Designing a minibinder against ribosomal protein uS5

The binder covered a patch of strands and helices on uS5, a protein of the small ribosomal subunit, here from the Parcubacteria group. Nonpolar side chains from a strand and a neighbouring helix formed the middle of this surface, with polar and charged groups around them.

Target sequence: MIYSKKTNRNNAPPRPDDDFQSVILDLARVTRVQRGGKRLRFRVTVGLGNKKGTIGIGIAKGADVSMAVEKATRRARKNVIQIKITEDKSIPHNVTTKYKASLILLKPAPAGTGLKAGGVIRTLCDLVGIENISAKILGSNNKICNSQALINAFSEFKH

Starting binder, 64 residues: HFFYYKFDVNEDDPEALEIAIQFLKYQLKRAEKNGGDSRYIRRLKKQIKKLEKKLEKLEKKEKQ

Here is the predicted structure of the unmutated complex.
């Protein structure tokens, strides 16, 4: 299979290799014990961003890791959003967002502050092109849930 | 065009490193088989080497 071949140039979503950077945020084996044995699957979380206000995540499972990564990437591409980034390379206003057990708080910050954020929030902020922000994880430390909570928070800043 | 993946996974987790290495080796085999760009192939090899060294260090710590 050709890893770099572009599959559709006409009506396709934006190709990730044009403006996007891709980050694998999580890799795990998922096993289910069933009456007839175990079924091994891989779960992958991918973030896509262009550092110009476009960001998305995708989560997928697959029988092998390469299939799971490609599927997660396609889902991330389908789900990208474009958000407003301020002149200070920050967000327009405070937001608090809950997703499942995850609760995150985001605050704008002036130029020069940097990414006062930990874990996956820092990575996704960098990917979208936010340079100045203050963020706190107030609930669960689950990376996948915190990633989705962050995307939900960013959705309040959509163009 | 080649699709580059950076990794932000827990590098203190041997399972995550093993899965990452498995993915990169698959991508390397595909690139070599299909005449992929030489810079892309070199980058994959460097990533694999870095992750393998990290995994080796973790396995040595566990034995100590």
């Amino acid at each position: 299979m050709i890893y770099s071949k572009k599959t559709n140039r006409n009506n396709a979503p934006p190709r990730p290799d044009d403006d996007f950077q891709s980050v694998i945020l999580d890799l795990a084996r998922v096993t289910r014990v069933q009456r007839g044995g175990k079924r091994l699957r891989f779960r992958v979380t991918v973030g896509l961003g262009n550092k110009k206000g476009t960001i998305g995540i995708g989560i997928a499972k697959g029988a092998d890791v390469s299939m799971a990564v490609e599927k997660a990437t396609r889902r991330a591409r389908k789900n990208v959003i474009q958000i407003k980034i301020t002149e200070d390379k920050s967000i327009p206003h405070n937001v608090t967002t809950k997703y499942k057990a995850s609760l995150i708080l985001l605050k704008p910050a002036p130029a020069g502050t940097g990414l006062k954020a930990g874990g996956v929030i820092r990575t996704l902020c960098d990917l979208v092109g936010i340079e100045n922000i203050s963020a706190k994880i107030l609930g669960s430390n689950n990376k996948i849930c915190n990633s989705q909570a962050l995307i939900n928070a960013f959705s309040e800043f959509k163009h | 065009h080649f699709f580059y993946y950076k990794f932000d996974v827990n590098e203190d987790d041997p399972e995550a490193l093993e899965i990452a290495i498995q993915f990169l080796k698959y991508q390397l085999k595909r690139a070599e088989k299909n005449g992929g760009d030489s810079r892309y192939i070199r980058r994959l090899k460097k990533q694999i080497k870095k992750l393998e060294k990290k995994l080796e260090k973790l396995e040595k710590k566990e034995k100590q």

A loop near the binder's N terminus ran along the target strand bearing S22, I24 and L27, and reached across to target T123 and K143. The binder's first helix lay over target L27, F42, V65 and V69, with salt bridges to target R29 and E70. All structures and changes in binding described here were predicted by computer, and none was measured experimentally. Each design was made by editing the running best, initially the starting binder, and was compared with it.

1. E15D shortened a glutamate in the binder's first helix that lay against target R29 and formed a salt bridge with it. Predicted affinity fell sharply. Aspartate kept the salt bridge but lost the packing, the binder shifted, and its V9 came away from target I24. Charge alone was apparently insufficient, and glutamate's extra methylene may have let the pair form without displacing the binder.

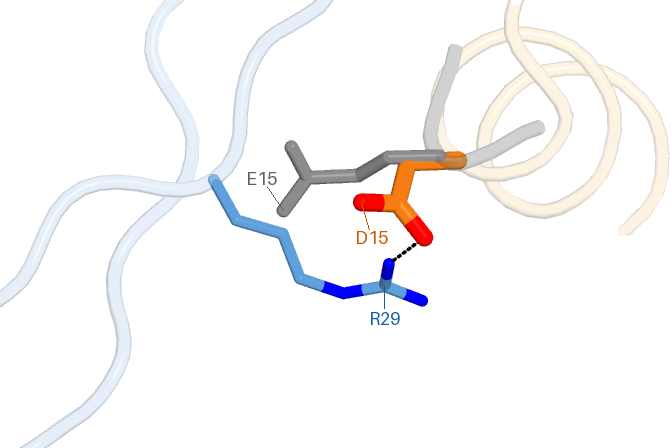
E15D beside target R29, with the old side chain in gray, the new one in orange and target residues in blue. Here and below, any dashes link polar atoms that lie close in one sampled model; the discussion ignores those that don't recur across predictions.

2. V9I enlarged a binder loop residue that rested on target I24, D26 and L27. The modelled interaction got stronger, and this design became the running best. Isoleucine packed against I24 and L27, though no longer D26. The contacts alone did not explain the gain, but a slightly larger branched side chain may have fitted the nonpolar pair more closely.

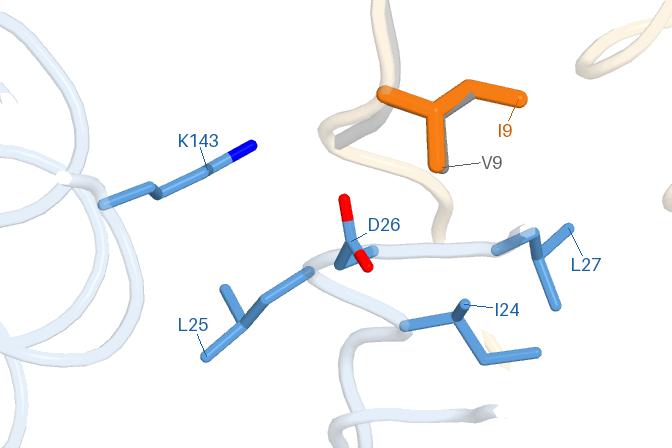
V9I among target I24, L25, D26, L27 and K143.

3. D8N replaced an acid in the binder loop with its neutral amide. The aspartate had made a backbone hydrogen bond with target I24, packed against and hydrogen-bonded to T123, and held K143 through a salt bridge and a backbone hydrogen bond. The result was a large fall in predicted affinity. Asparagine preserved the hydrogen bonds but lost the salt bridge and the T123 packing. The binder also shifted, and its Y5 left target V46. Since the side chains are so similar in size, the missing charge was the likely cause.

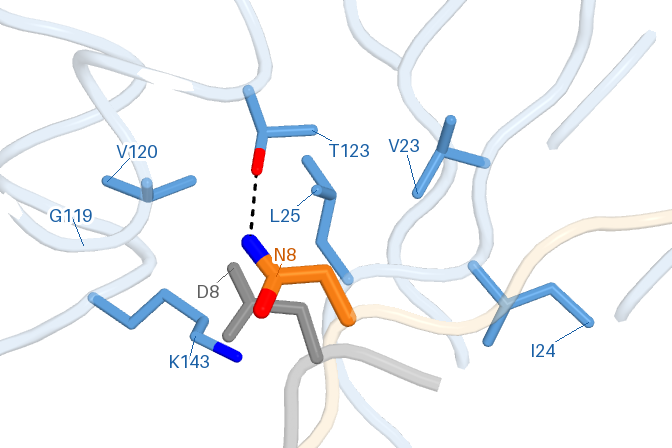
D8N with target I24, T123, K143 and their neighbours.

4. I9M put a flexible, unbranched side chain where the binder's isoleucine met target I24 and L27. The modelled interaction became much weaker. Methionine only grazed target I24, L25, L27 and K143, and binder Y5 lost its contact with target V46. This site seemed to favor the compact, beta-branched shape of valine or isoleucine, which also suits an extended backbone.

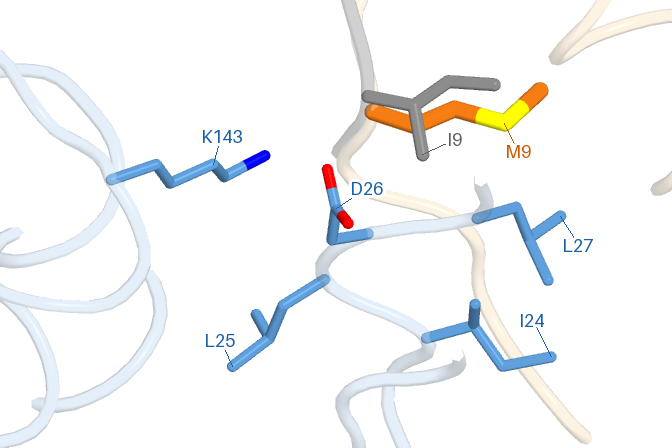
I9M near target I24, L25, L27 and K143.

5. I9F introduced a ring at the same binder position, over target I24 and L27, while E18R reversed the charge of a helix residue in marginal contact with target R29. Predicted affinity dropped steeply, and the binder could not be placed with confidence. The ring may have been too bulky, or the arginine may have been repelled by R29, but the two effects could not be separated.

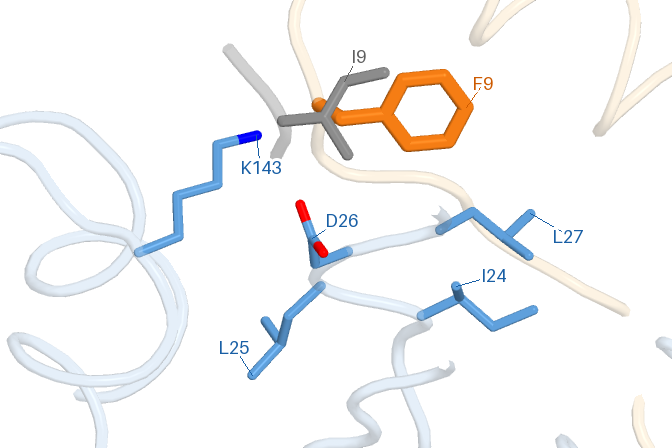
I9F with target I24, D26 and L27.

6. Y4Q and Y5T removed adjacent rings from the binder loop. Y4 had only brushed target S22, whereas Y5 had nestled among S22, I24, V46 and V69 and hydrogen-bonded to T73. Together the edits greatly weakened the modelled interaction. Q4 made no lasting contact, and T5 reached only target I24. Threonine was probably too short to span strand and helix as tyrosine had, although Y4Q may have contributed.

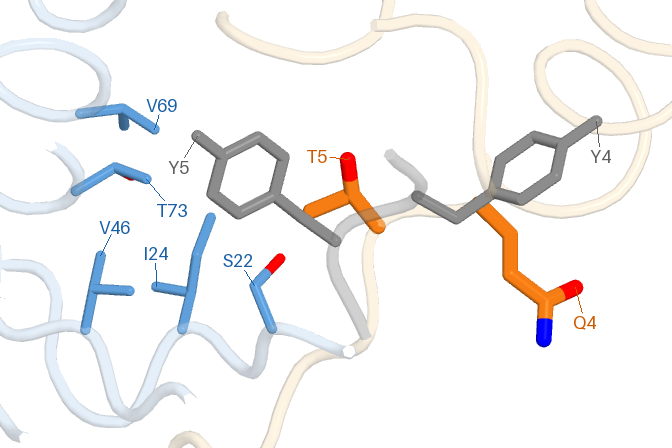
Y5T and Y4Q with target S22, I24, V46, V69 and T73.

7. D8Y placed a large aromatic residue where the binder's aspartate engaged target I24, T123 and K143. Predicted affinity fell far below that of the running best. Tyrosine kept the backbone hydrogen bonds and lay against target L25, G119, V120 and K143, but gave up the salt bridge and the T123 contacts. The binder moved, lifting its I9 off target I24 and L27. The new packing apparently could not replace a small, well-placed acid.

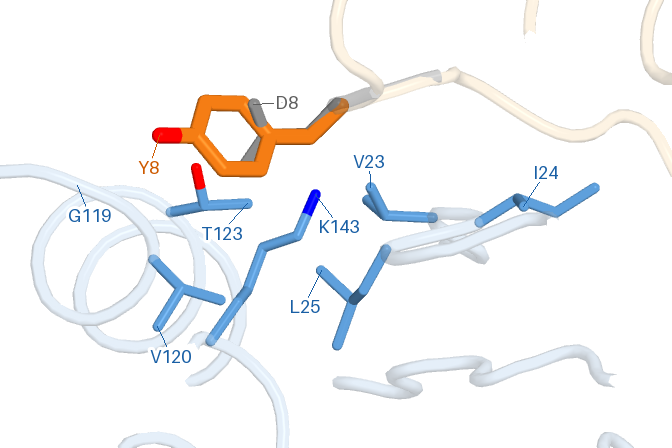
D8Y among target L25, G119, V120, T123 and K143.

8. Y5Q and I9Q put polar amides at two binder loop positions. Y5 had touched target S22, I24, V46, V69 and T73, and I9 had touched I24 and L27. The modelled interaction was far weaker, with no reliable arrangement of the two chains. Glutamine is costly to bury against hydrocarbon, a plausible penalty at either position.

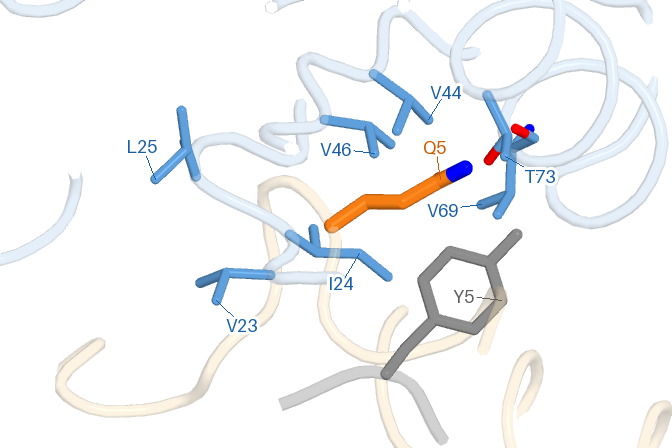
Y5Q laid onto the earlier design's pose, with target I24, V46, V69 and T73.

9. D8E lengthened the binder acid that contacted target I24, T123 and K143, and A20L enlarged a first-helix residue that just reached target L27. A large loss of predicted affinity followed, and the binder's position became uncertain. Glutamate may have carried its charge too far for T123 and K143, or leucine may have crowded the helix against L27.

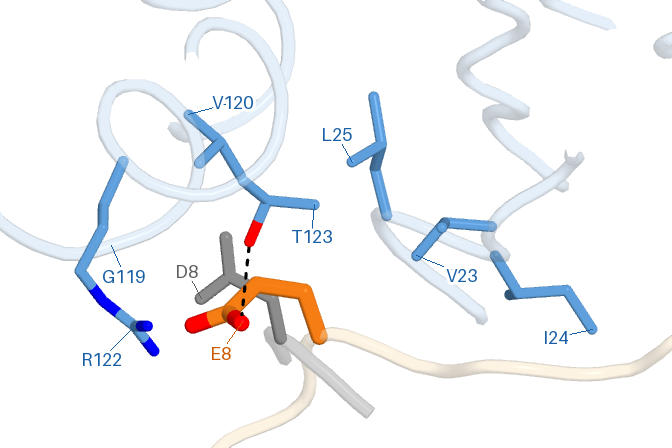
D8E near target I24, V120, R122 and T123.

10. Y4Q, at the binder position that skimmed target S22, was paired with F23W, which enlarged a first-helix ring seated on target I24, V65, S66 and V69. Predicted affinity fell. Both new residues kept the same partners, but the salt bridges from binder E15 to target R29 and from binder R30 to target E70 disappeared. The larger indole may have nudged the helix, though its effect was not isolated from that of Y4Q.

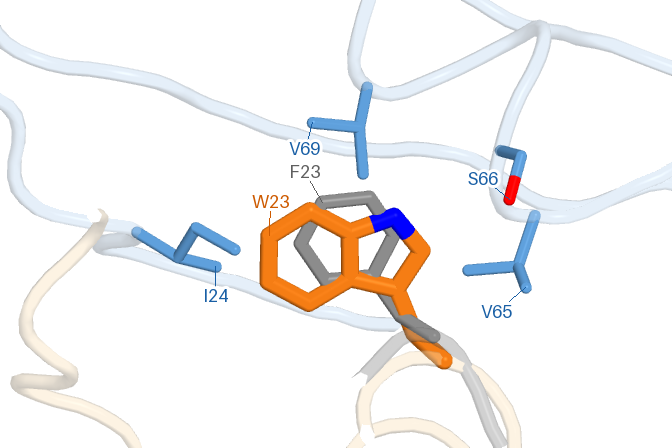
F23W against target I24, V65, S66 and V69.

11. E15L removed the binder charge paired with target R29, and F23Y added a hydroxyl to the ring covering target I24, V65, S66 and V69. The modelled interaction weakened greatly, leaving no dependable structure of the complex. Leucine cannot form a salt bridge, and a buried hydroxyl needs a partner, so either edit could have been responsible.

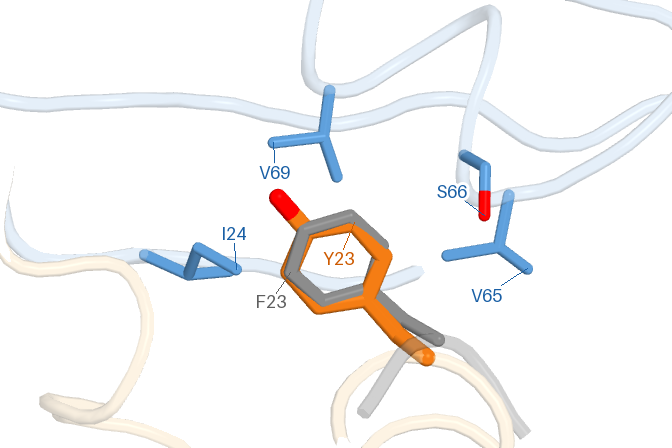
F23Y with target I24, V65, S66 and V69.

12. Y4F removed the hydroxyl from the binder ring that lightly touched target S22, and R43K exchanged basic residues in the second helix, at a position with no stable target contact. Predicted affinity rose, and both edits joined V9I in the running best. F4 still only brushed S22, and K43 did not engage the target. The contacts therefore offered no explanation, and neither edit could be credited alone.

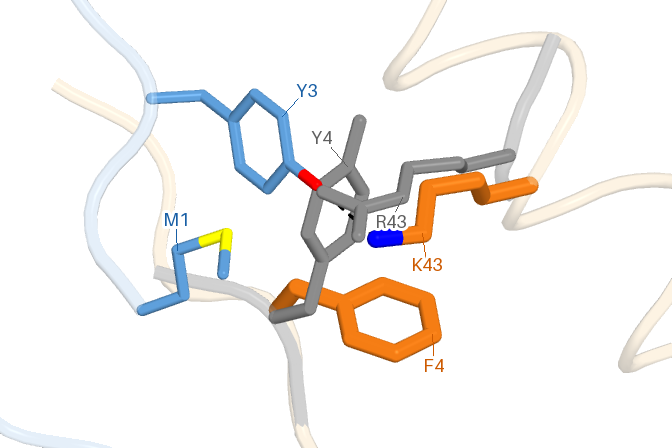
Y4F and R43K, shown with target M1 and Y3.

13. F2L replaced a ring near the binder's N terminus that made glancing contact with target I2. Predicted affinity was essentially unchanged, and the running best kept F2. Leucine found no steady partner, suggesting that the original contact had contributed little.

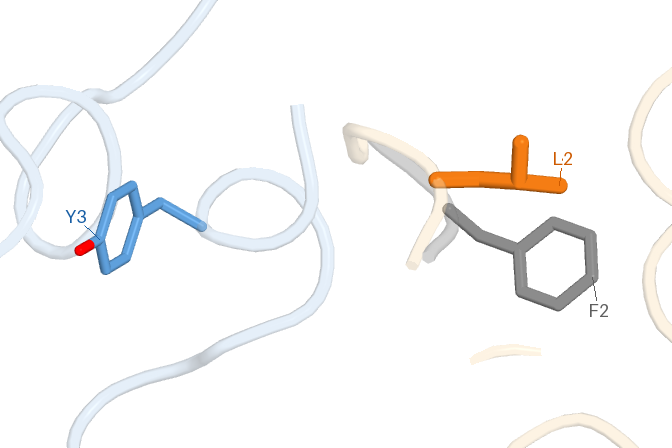
F2L, shown with target Y3.

14. F2M changed that same binder residue near target I2, while D8T removed the acid that met target I24, T123 and K143. The modelled interaction got much weaker, and no well-defined binding position emerged. Given the tolerance of F2L and the cost of D8N and D8Y, losing the aspartate was the likelier cause.

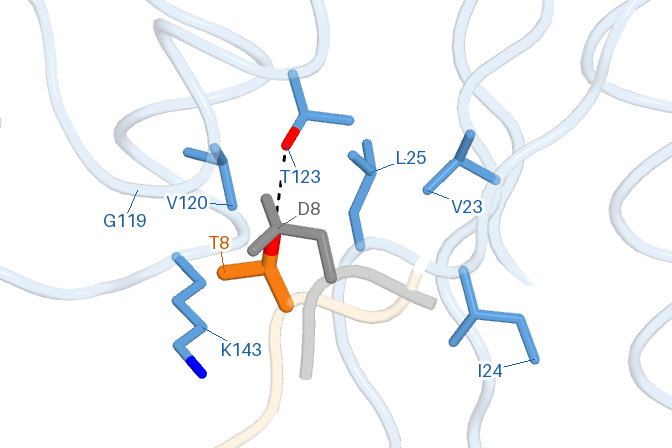
D8T with target I24, G119, V120, T123 and K143.

15. F23Y, now made alone, added a hydroxyl to the binder ring lying on target I24, V65, S66 and V69. Predicted affinity fell steeply. Tyrosine retained those neighbours, but binder Q22 lost its packing against target V65, and binder R30 lost its salt bridge with target E70. As in the design containing F23W, the losses appeared elsewhere along the helix, suggesting that this site had little room for more than phenylalanine.

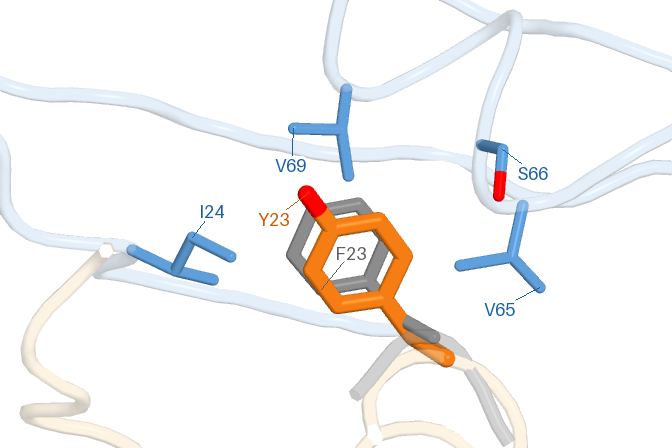
F23Y beside target I24, V65, S66 and V69.

16. F3Y added a hydroxyl to a binder loop ring that leaned on target T73, and G36A added a methyl group at a loop position without persistent target contact. The modelled interaction strengthened, and both edits entered the running best. Binder Y3 stayed on T73 and gained a hydrogen bond to target R77, while A36 remained unengaged and binder I9 lost its packing against target L27. The new bond at the polar rim was a plausible source of the gain, although alanine may also have helped by stiffening its loop.

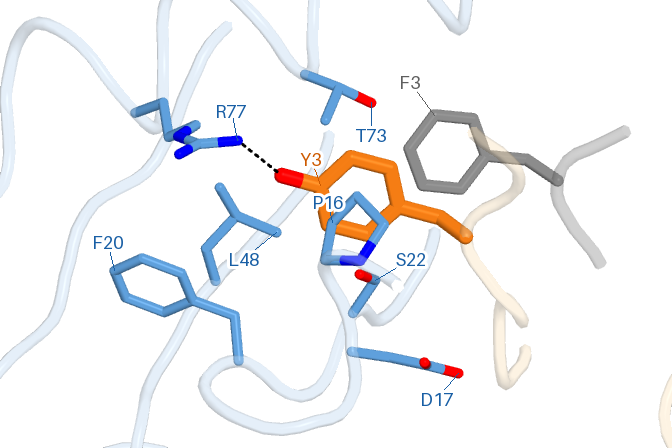
F3Y among target F20, S22, L48, T73 and R77.

17. Y5M replaced the binder tyrosine that spanned target S22, I24, V46, V69 and T73, and E15R reversed the charge paired with target R29. Predicted affinity was far lower. Methionine reached only S22 and I24, arginine made no lasting contact, and binder Y3 lost its hold on target T73 and R77. Both edits probably hurt, one by loosening the loop from the target helix and the other by setting like charges opposite each other.

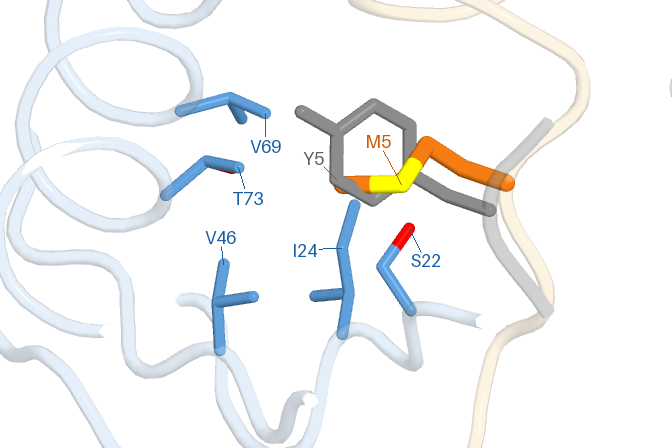
Y5M with target S22, I24, V46, V69 and T73.

18. R30Q neutralized the arginine in the binder's first helix that formed a salt bridge with target E70. The modelled interaction got weaker. The shorter, uncharged glutamine made no stable contact with the target. With no other contact lost, the salt bridge itself appeared to have been useful.

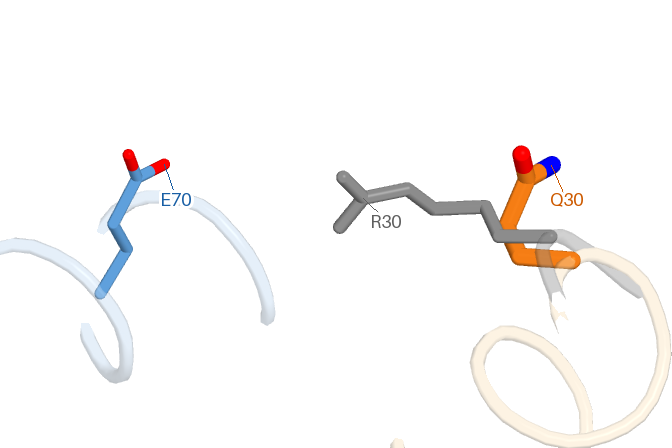
R30Q, shown with target E70.

19. A20I and N34Y enlarged two residues of the binder's first helix that had scarcely touched target L27 and K5, respectively. Predicted affinity declined. I20 still only grazed L27, and Y34 had no consistent partner. In the binder loop, I9 moved from target I24 to D26, Y5 left target V46, and F7 left target L27. Added bulk at position 20 may have disturbed the loop's seating, but that edit was not tested alone.

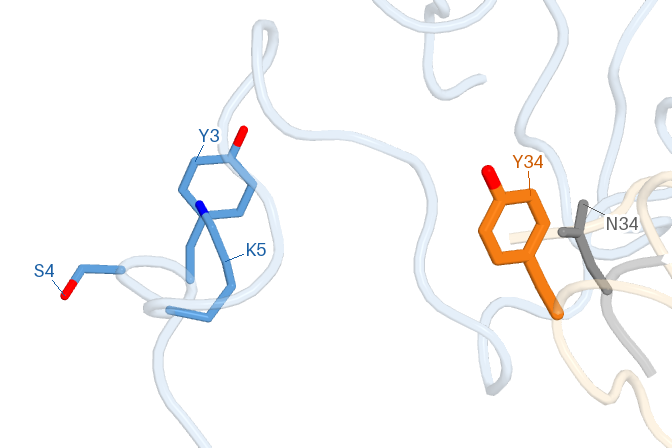
N34Y, shown with target Y3, S4 and K5.

The best design overall was design 16, which carried F3Y, Y4F, V9I, G36A and R43K. Its predicted affinity was far above that of the starting binder, and its interface was modelled with confidence.

Final sequence: HFYFYKFDINEDDPEALEIAIQFLKYQLKRAEKNGADSRYIRKLKKQIKKLEKKLEKLEKKEKQ

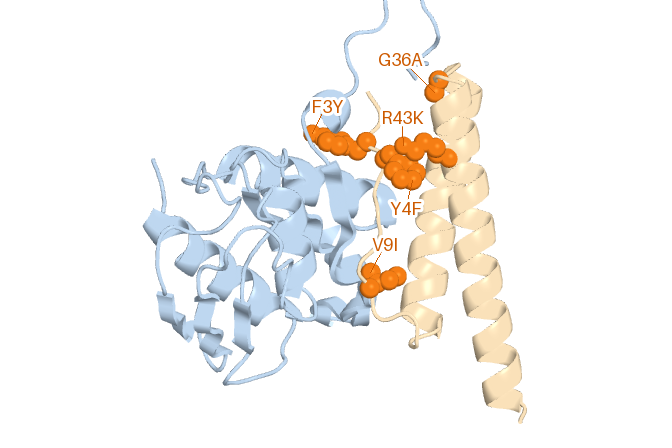
The final complex, with the target in pale blue, the binder in pale orange and the side chains that differ from the start as orange spheres.

Against this target, the predictions favored an extended binder loop whose K6 and D8 paired their backbones with the target strand around S22 and I24. Binder position 8 did best with aspartate, short and negatively charged, beside target T123 and K143. Position 5 favored a tyrosine that covered nonpolar surface and reached target T73, although it was only ever replaced alongside other edits. Position 9 favored a compact branched side chain, with isoleucine ahead of valine. A tyrosine at position 3, bonded to target R77, accompanied a further predicted gain.

In the binder's first helix, the predictions favored phenylalanine at position 23, flanked by glutamate at 15 for target R29 and arginine at 30 for target E70. Binder F7, I19, Q22 and Y26 also packed against the target, but were never varied. The edits to avoid, on this computed evidence, were those that removed or shortened the paired charges, put polar or smaller residues in place of the loop's nonpolar contacts, or added bulk at positions 8 and 23, and possibly 20. At position 9, both methionine and the design bearing phenylalanine fell well short of isoleucine in predicted affinity.